# Designing a minibinder against 2'-5' RNA ligase

The target is a 2'-5' RNA ligase, or possibly one domain of that protein. The site considered here consists of two stretches of loop and a neighboring helix.

Target sequence: MLLHAAFFPPREAVEQLVDLVRSVPGRPEEFAPVSVDDMHVHVTSFGNLARADAARLVAQLTEAAKEWAPPPRLQMAGCLALTAPGDLSVATPLVGDVDRLVSIARSIPDVVQALGLHVDRRRFRPQLPVGHVTPDTSLPYLERLVAALEGYIGPRWVLPDLVLLKPSWAYDGADSSADIHELIPIPAEPQPEIQPETQPETQTRTEAP

Starting minibinder, 75 residues: SKKKKKKKRMKRYIPLFNYQLKERLKKDPEMGKLFKKMSFEEILEIVKENFPNYKLFKKYGFTEEQLKKVFEKVK

Co-folded model of the target and the binder:
């Protein structure tokens, strides 16, 4: 099975970006946006794995995730557009605990290598693609889009998991919702054993009051 | 800040121009063969007449030297 790893920002943060991009005046052919359901930060490719190797990978990534605590706190902010030769993408960088995010992403190839599986050596880029330019993109449109994103500061959020997914872009009409293979939770730090009153009946909010 | 924004803008325009030129040449393979035989000035005159963003690229500081580098990659 073809497998990739990705980080998925929360729906509310992604929808805010989608709304901003949609607000930029222009013709539909001037930009190819990423679908709201497909917006994710690519981490690495595992290639085509046998089921047994995929199961071993899930088990080892789950173990490795214990070292990723506490979950990184992140925010999308700013714009990266056409930054390298052949790059047609427009993206927003991740900021916040980004050094820890990069450390998590870099640890995953080590897990793959320890399993004797093929390692994807491409660099992790802590950015969220929002779309790409087209043959019909005008300069005034691109300038408006970049200006809108350069002023963007998104909500703060906590990375809940690493997502393993089967790519759906090879299949026509397939949406991204069909292709999640596994979620690898990033645990909170271990806590001393607690004897809560039928816990977790006490709900703790993730944001300060 | 305005000077930095102008410099960032220029970095985007060269890749966009290169992409859109390559896409047009894919749709017109005979023009691609013709470009391989042409001088830079001959190619530039065709681009001036037929590439909608050319005047805007020049307005935003796209140079003939940058165009020459793009054309050398196509040839």
């Amino acid at each position: 099975m073809l497998l990739h790893a990705a980080f998925f920002p929360p729906r509310e943060a992604v929808e805010q970006l989608v709304d901003l991009v949609r607000s930029v005046p222009g013709r539909p052919e001037e930009f190819a946006p990423v679908s709201v359901d497909d917006m994710h930060v690519h981490v690495t490719s595992f290639g085509n794995l046998a089921r047994a190797d995929a199961a071993r990978l899930v088990a080892q990534l789950t173990e490795a995730a214990k070292e990723w605590a506490p979950p990184p706190r992140l925010q999308m902010a700013g714009c990266l557009a056409l930054t390298a030769p052949g790059d047609l993408s427009v993206a927003t960088p991740l900021v916040g605990d980004v050094d820890r995010l990069v450390s998590i992403a870099r640890s995953i190839p080590d897990v793959v290598q320890a399993l004797g599986l093929h390692v994807d050596r491409r660099r992790f880029r802590p950015q969220l693609p929002v779309g790409h330019v087209t043959p019909d993109t005008s300069l005034p449109y691109l300038e408006r889009l970049v200006a809108a994103l350069e002023g963007y500061i998104g909500p703060r959020w906590v990375l809940p998991d690493l997502v393993l997914l089967k790519p759906s872009w090879a299949y026509d009409g397939a949406d991204s919702s069909a292709d999640i293979h596994e979620l690898i939770p990033i645990p909170a730090e271990p806590q001393p054993e607690i004897q809560p009153e039928t816990q977790p009946e006490t709900q703790t909010r993730t944001e300060a009051p | 800040s305005k000077k930095k924004k102008k410099k960032k803008r220029m970095k985007r325009y060269i890749p966009l121009f290169n992409y859109q030129l390559k896409e047009r040449l894919k749709k017109d393979p005979e023009m691609g063969k013709l470009f391989k035989k042409m001088s830079f000035e001959e190619i530039l005159e065709i681009v001036k007449e037929n590439f909608p963003n050319y005047k805007l690229f020049k307005k935003y500081g796209f140079t003939e030297e940058q165009l020459k580098k793009v054309f050398e990659k196509v040839k």

On the target, one loop includes A81 through L88, the other runs from V133 to S138, and the helix carries L139, P140, L142, E143, V146 and E150. All structures and outcomes below come from computation, and none has been measured. Each design makes one or more swaps in the running best, which at first is the starting binder, a sequence with no reliably predicted position on the target.

## Design 1: E23R

E23R is predicted to impair binding. The swap reverses a charge in the binder's first helix, but neither version can be placed reliably on the target, so no contact explains the loss. E23 stays.

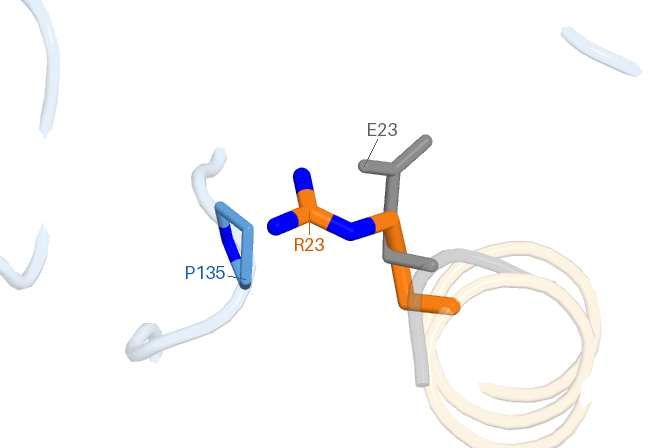
E23R is shown near target P135, with the old side chain gray, the new one orange and the target blue. These views use one predicted model apiece and draw its polar contacts as dashes; some don't hold up in repeat predictions, and the text doesn't count them.

## Design 2: Y19R

The Y19R variant is predicted to lose affinity for the target. An aromatic ring in the first helix gives way to a flexible, positively charged side chain. The complex remains too uncertain to supply a reason, and Y19 stays.

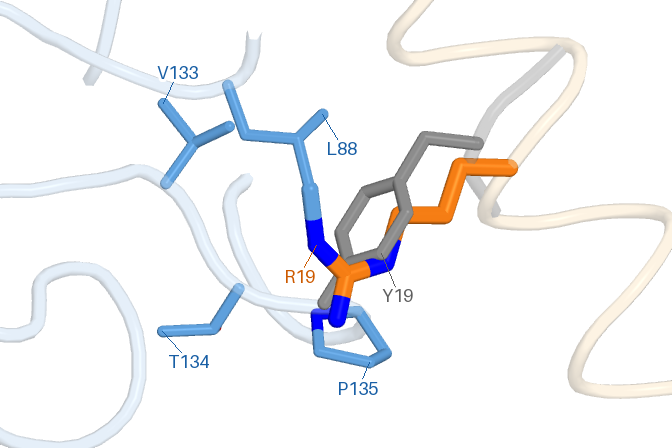
Y19R is shown with target L88, V133, T134 and P135.

## Design 3: Q20S

Modeling suggests that, upon Q20S, the binder loses affinity. Serine is polar like glutamine but has a much shorter reach. That may matter, although there is still no dependable structure in which to check it. Q20 stays.

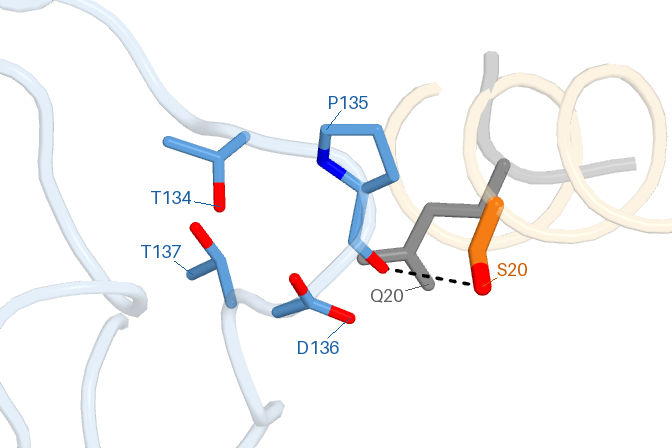
Q20S is shown beside target T134 through T137.

## Design 4: Y13L/L16F

If Y13L/L16F goes ahead, the running best is expected to remain the better binder. The first helix loses a ring at one position and gains one a turn later. With neither binder settled on the target, the cause is unknown, and both swaps are dropped.

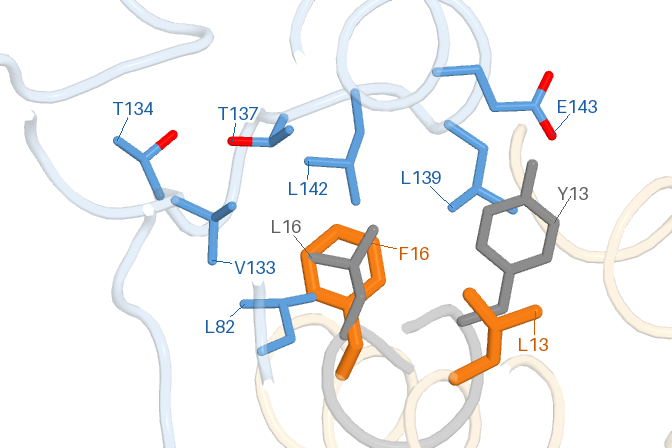
Y13L/L16F is shown with target residues including L82, V133, L139 and E143.

## Design 5: L56D/F57Y

With L56D/F57Y in place, predicted binding is stronger than for the running best. The binder now takes up a defined position, yet neither new residue, both in its fourth helix, keeps in contact with the target. Both swaps add polarity, which might favor a useful fold or orientation indirectly. They are carried forward together.

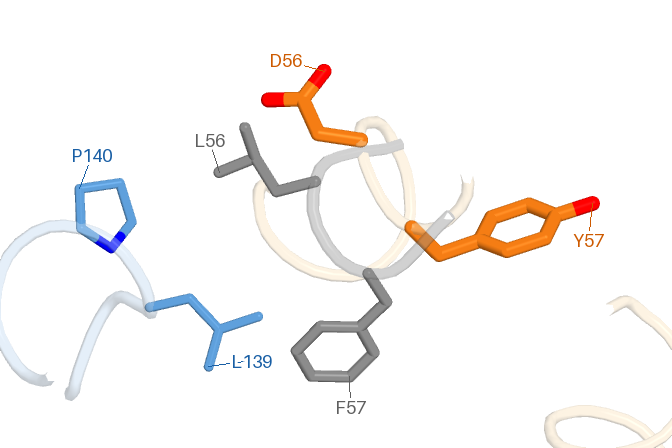
L56D/F57Y is shown with target L139 and P140.

## Design 6: R12H/L16V

R12H/L16V is expected to weaken binding. In the running best, binder R12 grazes target A81 and L82, while binder L16 rests against target V133 and T137. After both side chains are shortened, the binder can no longer be placed reliably. Lost reach at either position could be responsible, and neither swap is kept.

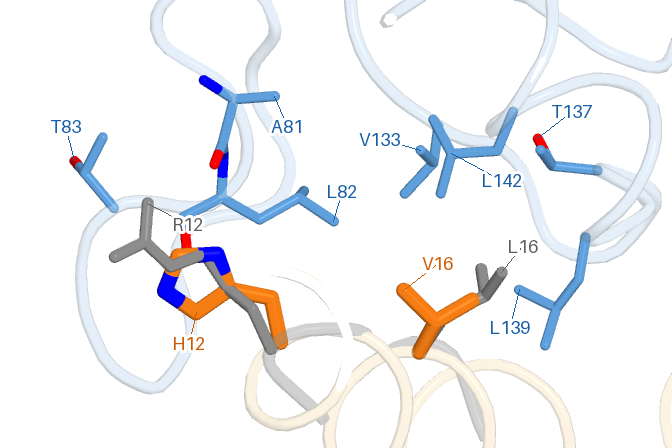
R12H/L16V is shown with target residues including A81, L82, V133 and T137.

## Design 7: R24I/N53D

The R24I/N53D variant is predicted to gain a great deal of affinity. Position 24, in the first helix, makes no lasting target contact before or after. In the fourth helix, D53 preserves the asparagine's packing against target S138 and L139 and its hydrogen bond to the L139 backbone, but gives up the bond to the T137 backbone. Elsewhere, binder R12 gains a hydrogen bond to the backbone of target A81.

These modest changes do not clearly explain so large a gain. Both swaps reduce the positive charge of a lysine-rich binder, which may help, but neither can be credited alone. Both join the running best.

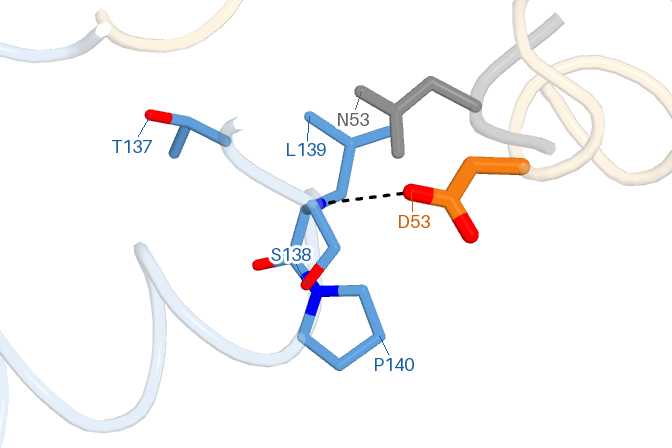
N53D is shown beside target T137 through P140.

## Design 8: E23I/F51I

Modeling suggests that E23I/F51I costs the binder affinity. I23 lies against target P135, as the glutamate does, while binder loop residue 51 loses its faint contact with that proline. The bond from binder R12 to target A81 also disappears. No single change stands out as the cause, and the pair is dropped.

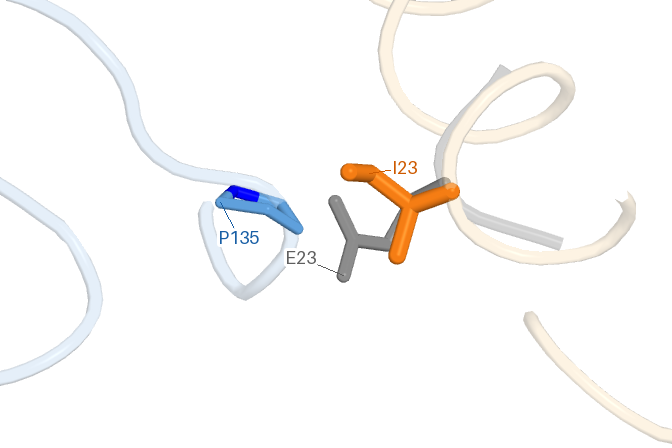
E23I is shown next to target P135.

## Design 9: R12Y/Q20V

If R12Y/Q20V goes ahead, the running best is predicted to be the better binder by far. Before the swaps, binder R12 packs against target A81, L82 and V146, bonds to the A81 backbone and forms a salt bridge with E150. Binder Q20 touches target P135 and hydrogen bonds to the backbone of P135 and T137.

Tyrosine lacks the charge and valine lacks the amide, so either swap could explain why the variant has no dependable placement. Both are discarded.

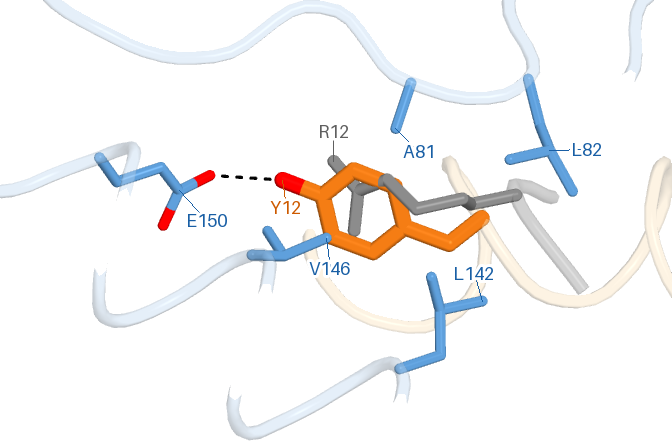
R12Y is shown with target A81, L82, L142, V146 and E150.

## Design 10: E23K/Y60S

With E23K/Y60S in place, computed binding is far weaker than for the running best. Binder E23 ordinarily meets target P135, and Y60, in the fourth helix, covers target L139 and P140. The variant loses its defined position. Removing a broad ring from that nonpolar patch is a plausible cause, but the charge reversal may contribute, given the result for E23R. Neither swap is kept.

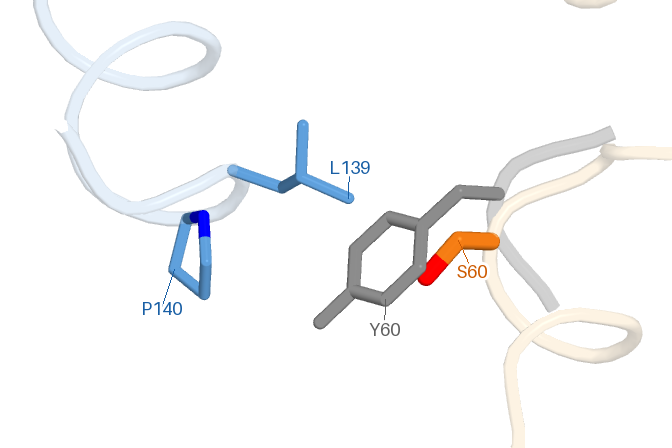
Y60S is shown with target L139 and P140, with the variant superimposed on the earlier design's pose.

## Design 11: F62M

F62M is predicted to improve binding. This binder loop residue only brushes target L139, whether as phenylalanine or as the more flexible methionine, so its contacts leave the gain unexplained. Binder R12 loses its hydrogen bond to target A81, which suggests that this bond is dispensable. M62 is carried forward.

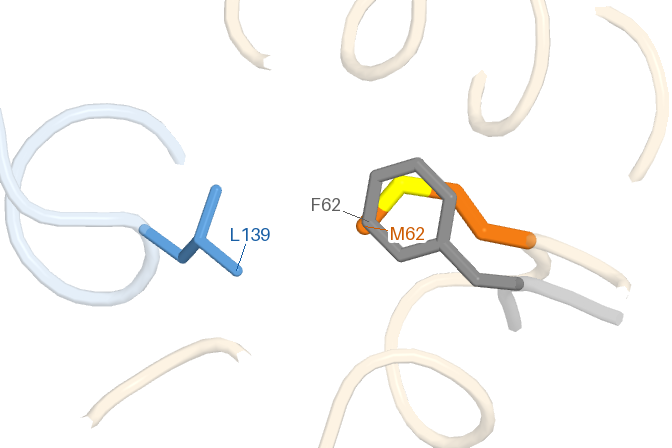
F62M is shown near target L139.

## Design 12: Q66N

The Q66N variant is expected to lose much of its affinity. The swap shortens an amide side chain in the fifth helix, where neither residue holds a target contact. Binder D53, however, loses its hydrogen bond to the backbone of target L139. A shift within the binder is possible, though the contacts hardly account for the size of the loss. Q66 stays.

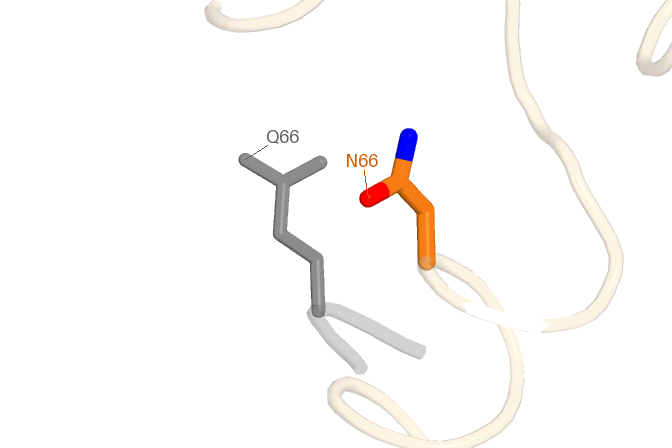
Q66N is shown with no target residue near enough to draw.

## Design 13: Y19R/Y54F

Modeling suggests that, upon Y19R/Y54F, affinity falls sharply. Binder Y19 spans target L88, V133, T134 and P135, whereas arginine retains only L88 and P135. In the fourth helix, F54 loses the tyrosine's contact with target L139.

Binder R12 and F17 gain packing against target L82 and L139, respectively, and binder Y13 gains a hydrogen bond to target E143. These additions apparently cannot make up for the lost packing, and both swaps are dropped.

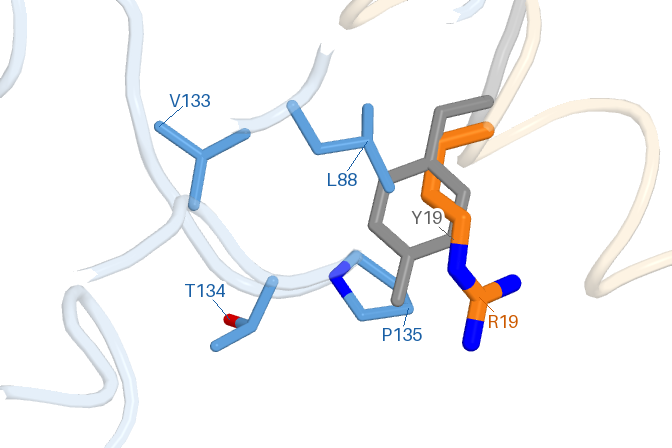
Y19R is shown beside target L88 and V133 through P135.

## Design 14: L16F

If L16F goes ahead, the running best is expected to bind far better than the variant. Leucine sits against target V133 and T137. Phenylalanine keeps T137 but leaves V133 for L139 and L142, while binder Q20 stops packing against target P135. The ring may be too bulky to sit where leucine does, so shape seems to matter as well as hydrophobicity. L16 stays.

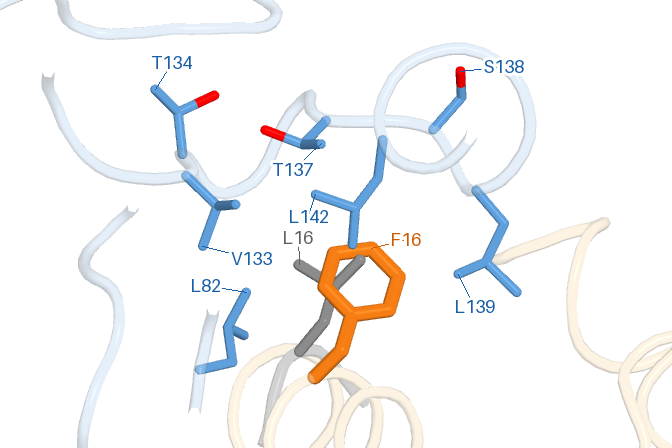
L16F is shown with target residues including V133, T137, L139 and L142.

## Design 15: K11R/Y19F

With K11R/Y19F in place, predicted binding is about the same as for the running best. F19 preserves the tyrosine's packing against target L88, V133, T134 and P135, suggesting that the ring matters more than the hydroxyl. Earlier in the first helix, R11 skims target T83 as well as the L82 that lysine brushes, and binder R12 gains packing against L82. With no clear advantage, the pair is set aside.

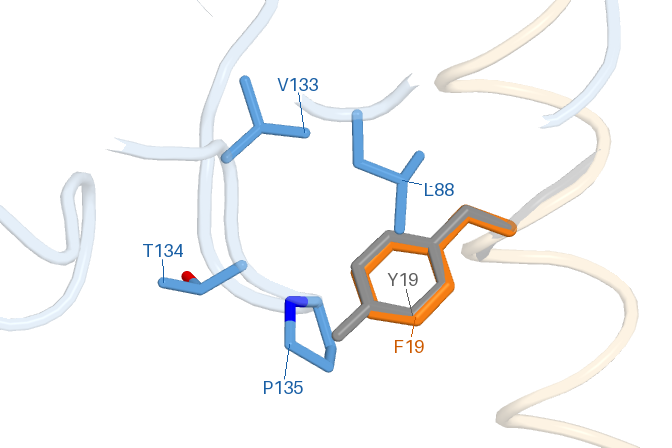
Y19F is shown with target L88, V133, T134 and P135.

## Design 16: P15N

P15N is expected to strengthen binding. Asparagine keeps the proline's packing against target L82 and adds hydrogen bonds to the backbone of L82 and A84. Its amide seems well suited to this loop, and removing proline may also relax the binder's first helix.

Elsewhere, binder Y13 gains hydrogen bonds to the backbone and side chain of target E143, and binder L16 reaches target L82, although binder Q20 loses its packing against target P135. N15 is kept.

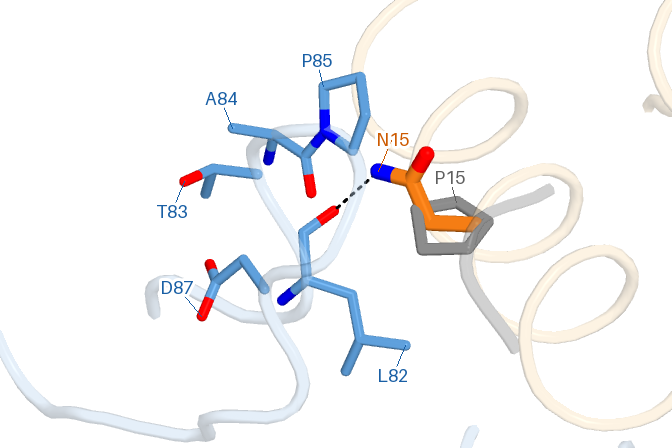
P15N is shown with target L82, T83, A84, P85 and D87.

## The final binder: P15N/R24I/N53D/L56D/F57Y/F62M

Design 16 is the best overall. It is predicted to bind far better than the starting sequence, and its interface is modeled with confidence.

Final sequence: SKKKKKKKRMKRYINLFNYQLKEILKKDPEMGKLFKKMSFEEILEIVKENFPDYKDYKKYGMTEEQLKKVFEKVK

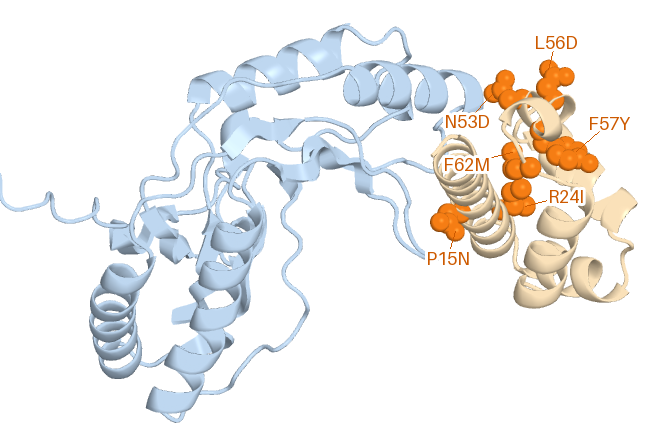
The final complex is shown with the target pale blue, the binder pale orange and the side chains changed from the start as orange spheres.

## What this target wants from a binder

The predictions favor a first helix that combines nonpolar packing with hydrogen bonds to the target's loop backbones. The preferred binder has leucine at 16, against target L82, V133 and L139, and an aromatic ring at 19, over target L88 and V133 through P135. Amides flank them: binder N15 bonds to target L82 and A84, and binder Q20 to target P135 and T137.

Along the same helix, the models favor arginine at 12, lying against target A81, L142 and V146, and glutamate at 23, beside target P135. Target E143 takes a salt bridge from binder R9, which is never varied, and hydrogen bonds from binder Y13.

The binder's fourth helix covers the region of target L139 and P140 with D53, Y54 and Y60, although the evidence for these residues, as for R12 and Y13, comes from paired swaps. At or beyond the edge of the interface, the predictions favor binder M62 and Q66, with I24, D56 and Y57 retained as members of favorable pairs.

The swaps to avoid, each predicted to weaken binding on its own, are added bulk in L16F, loss of the ring in Y19R, charge reversal in E23R, and shortening in Q20S or Q66N.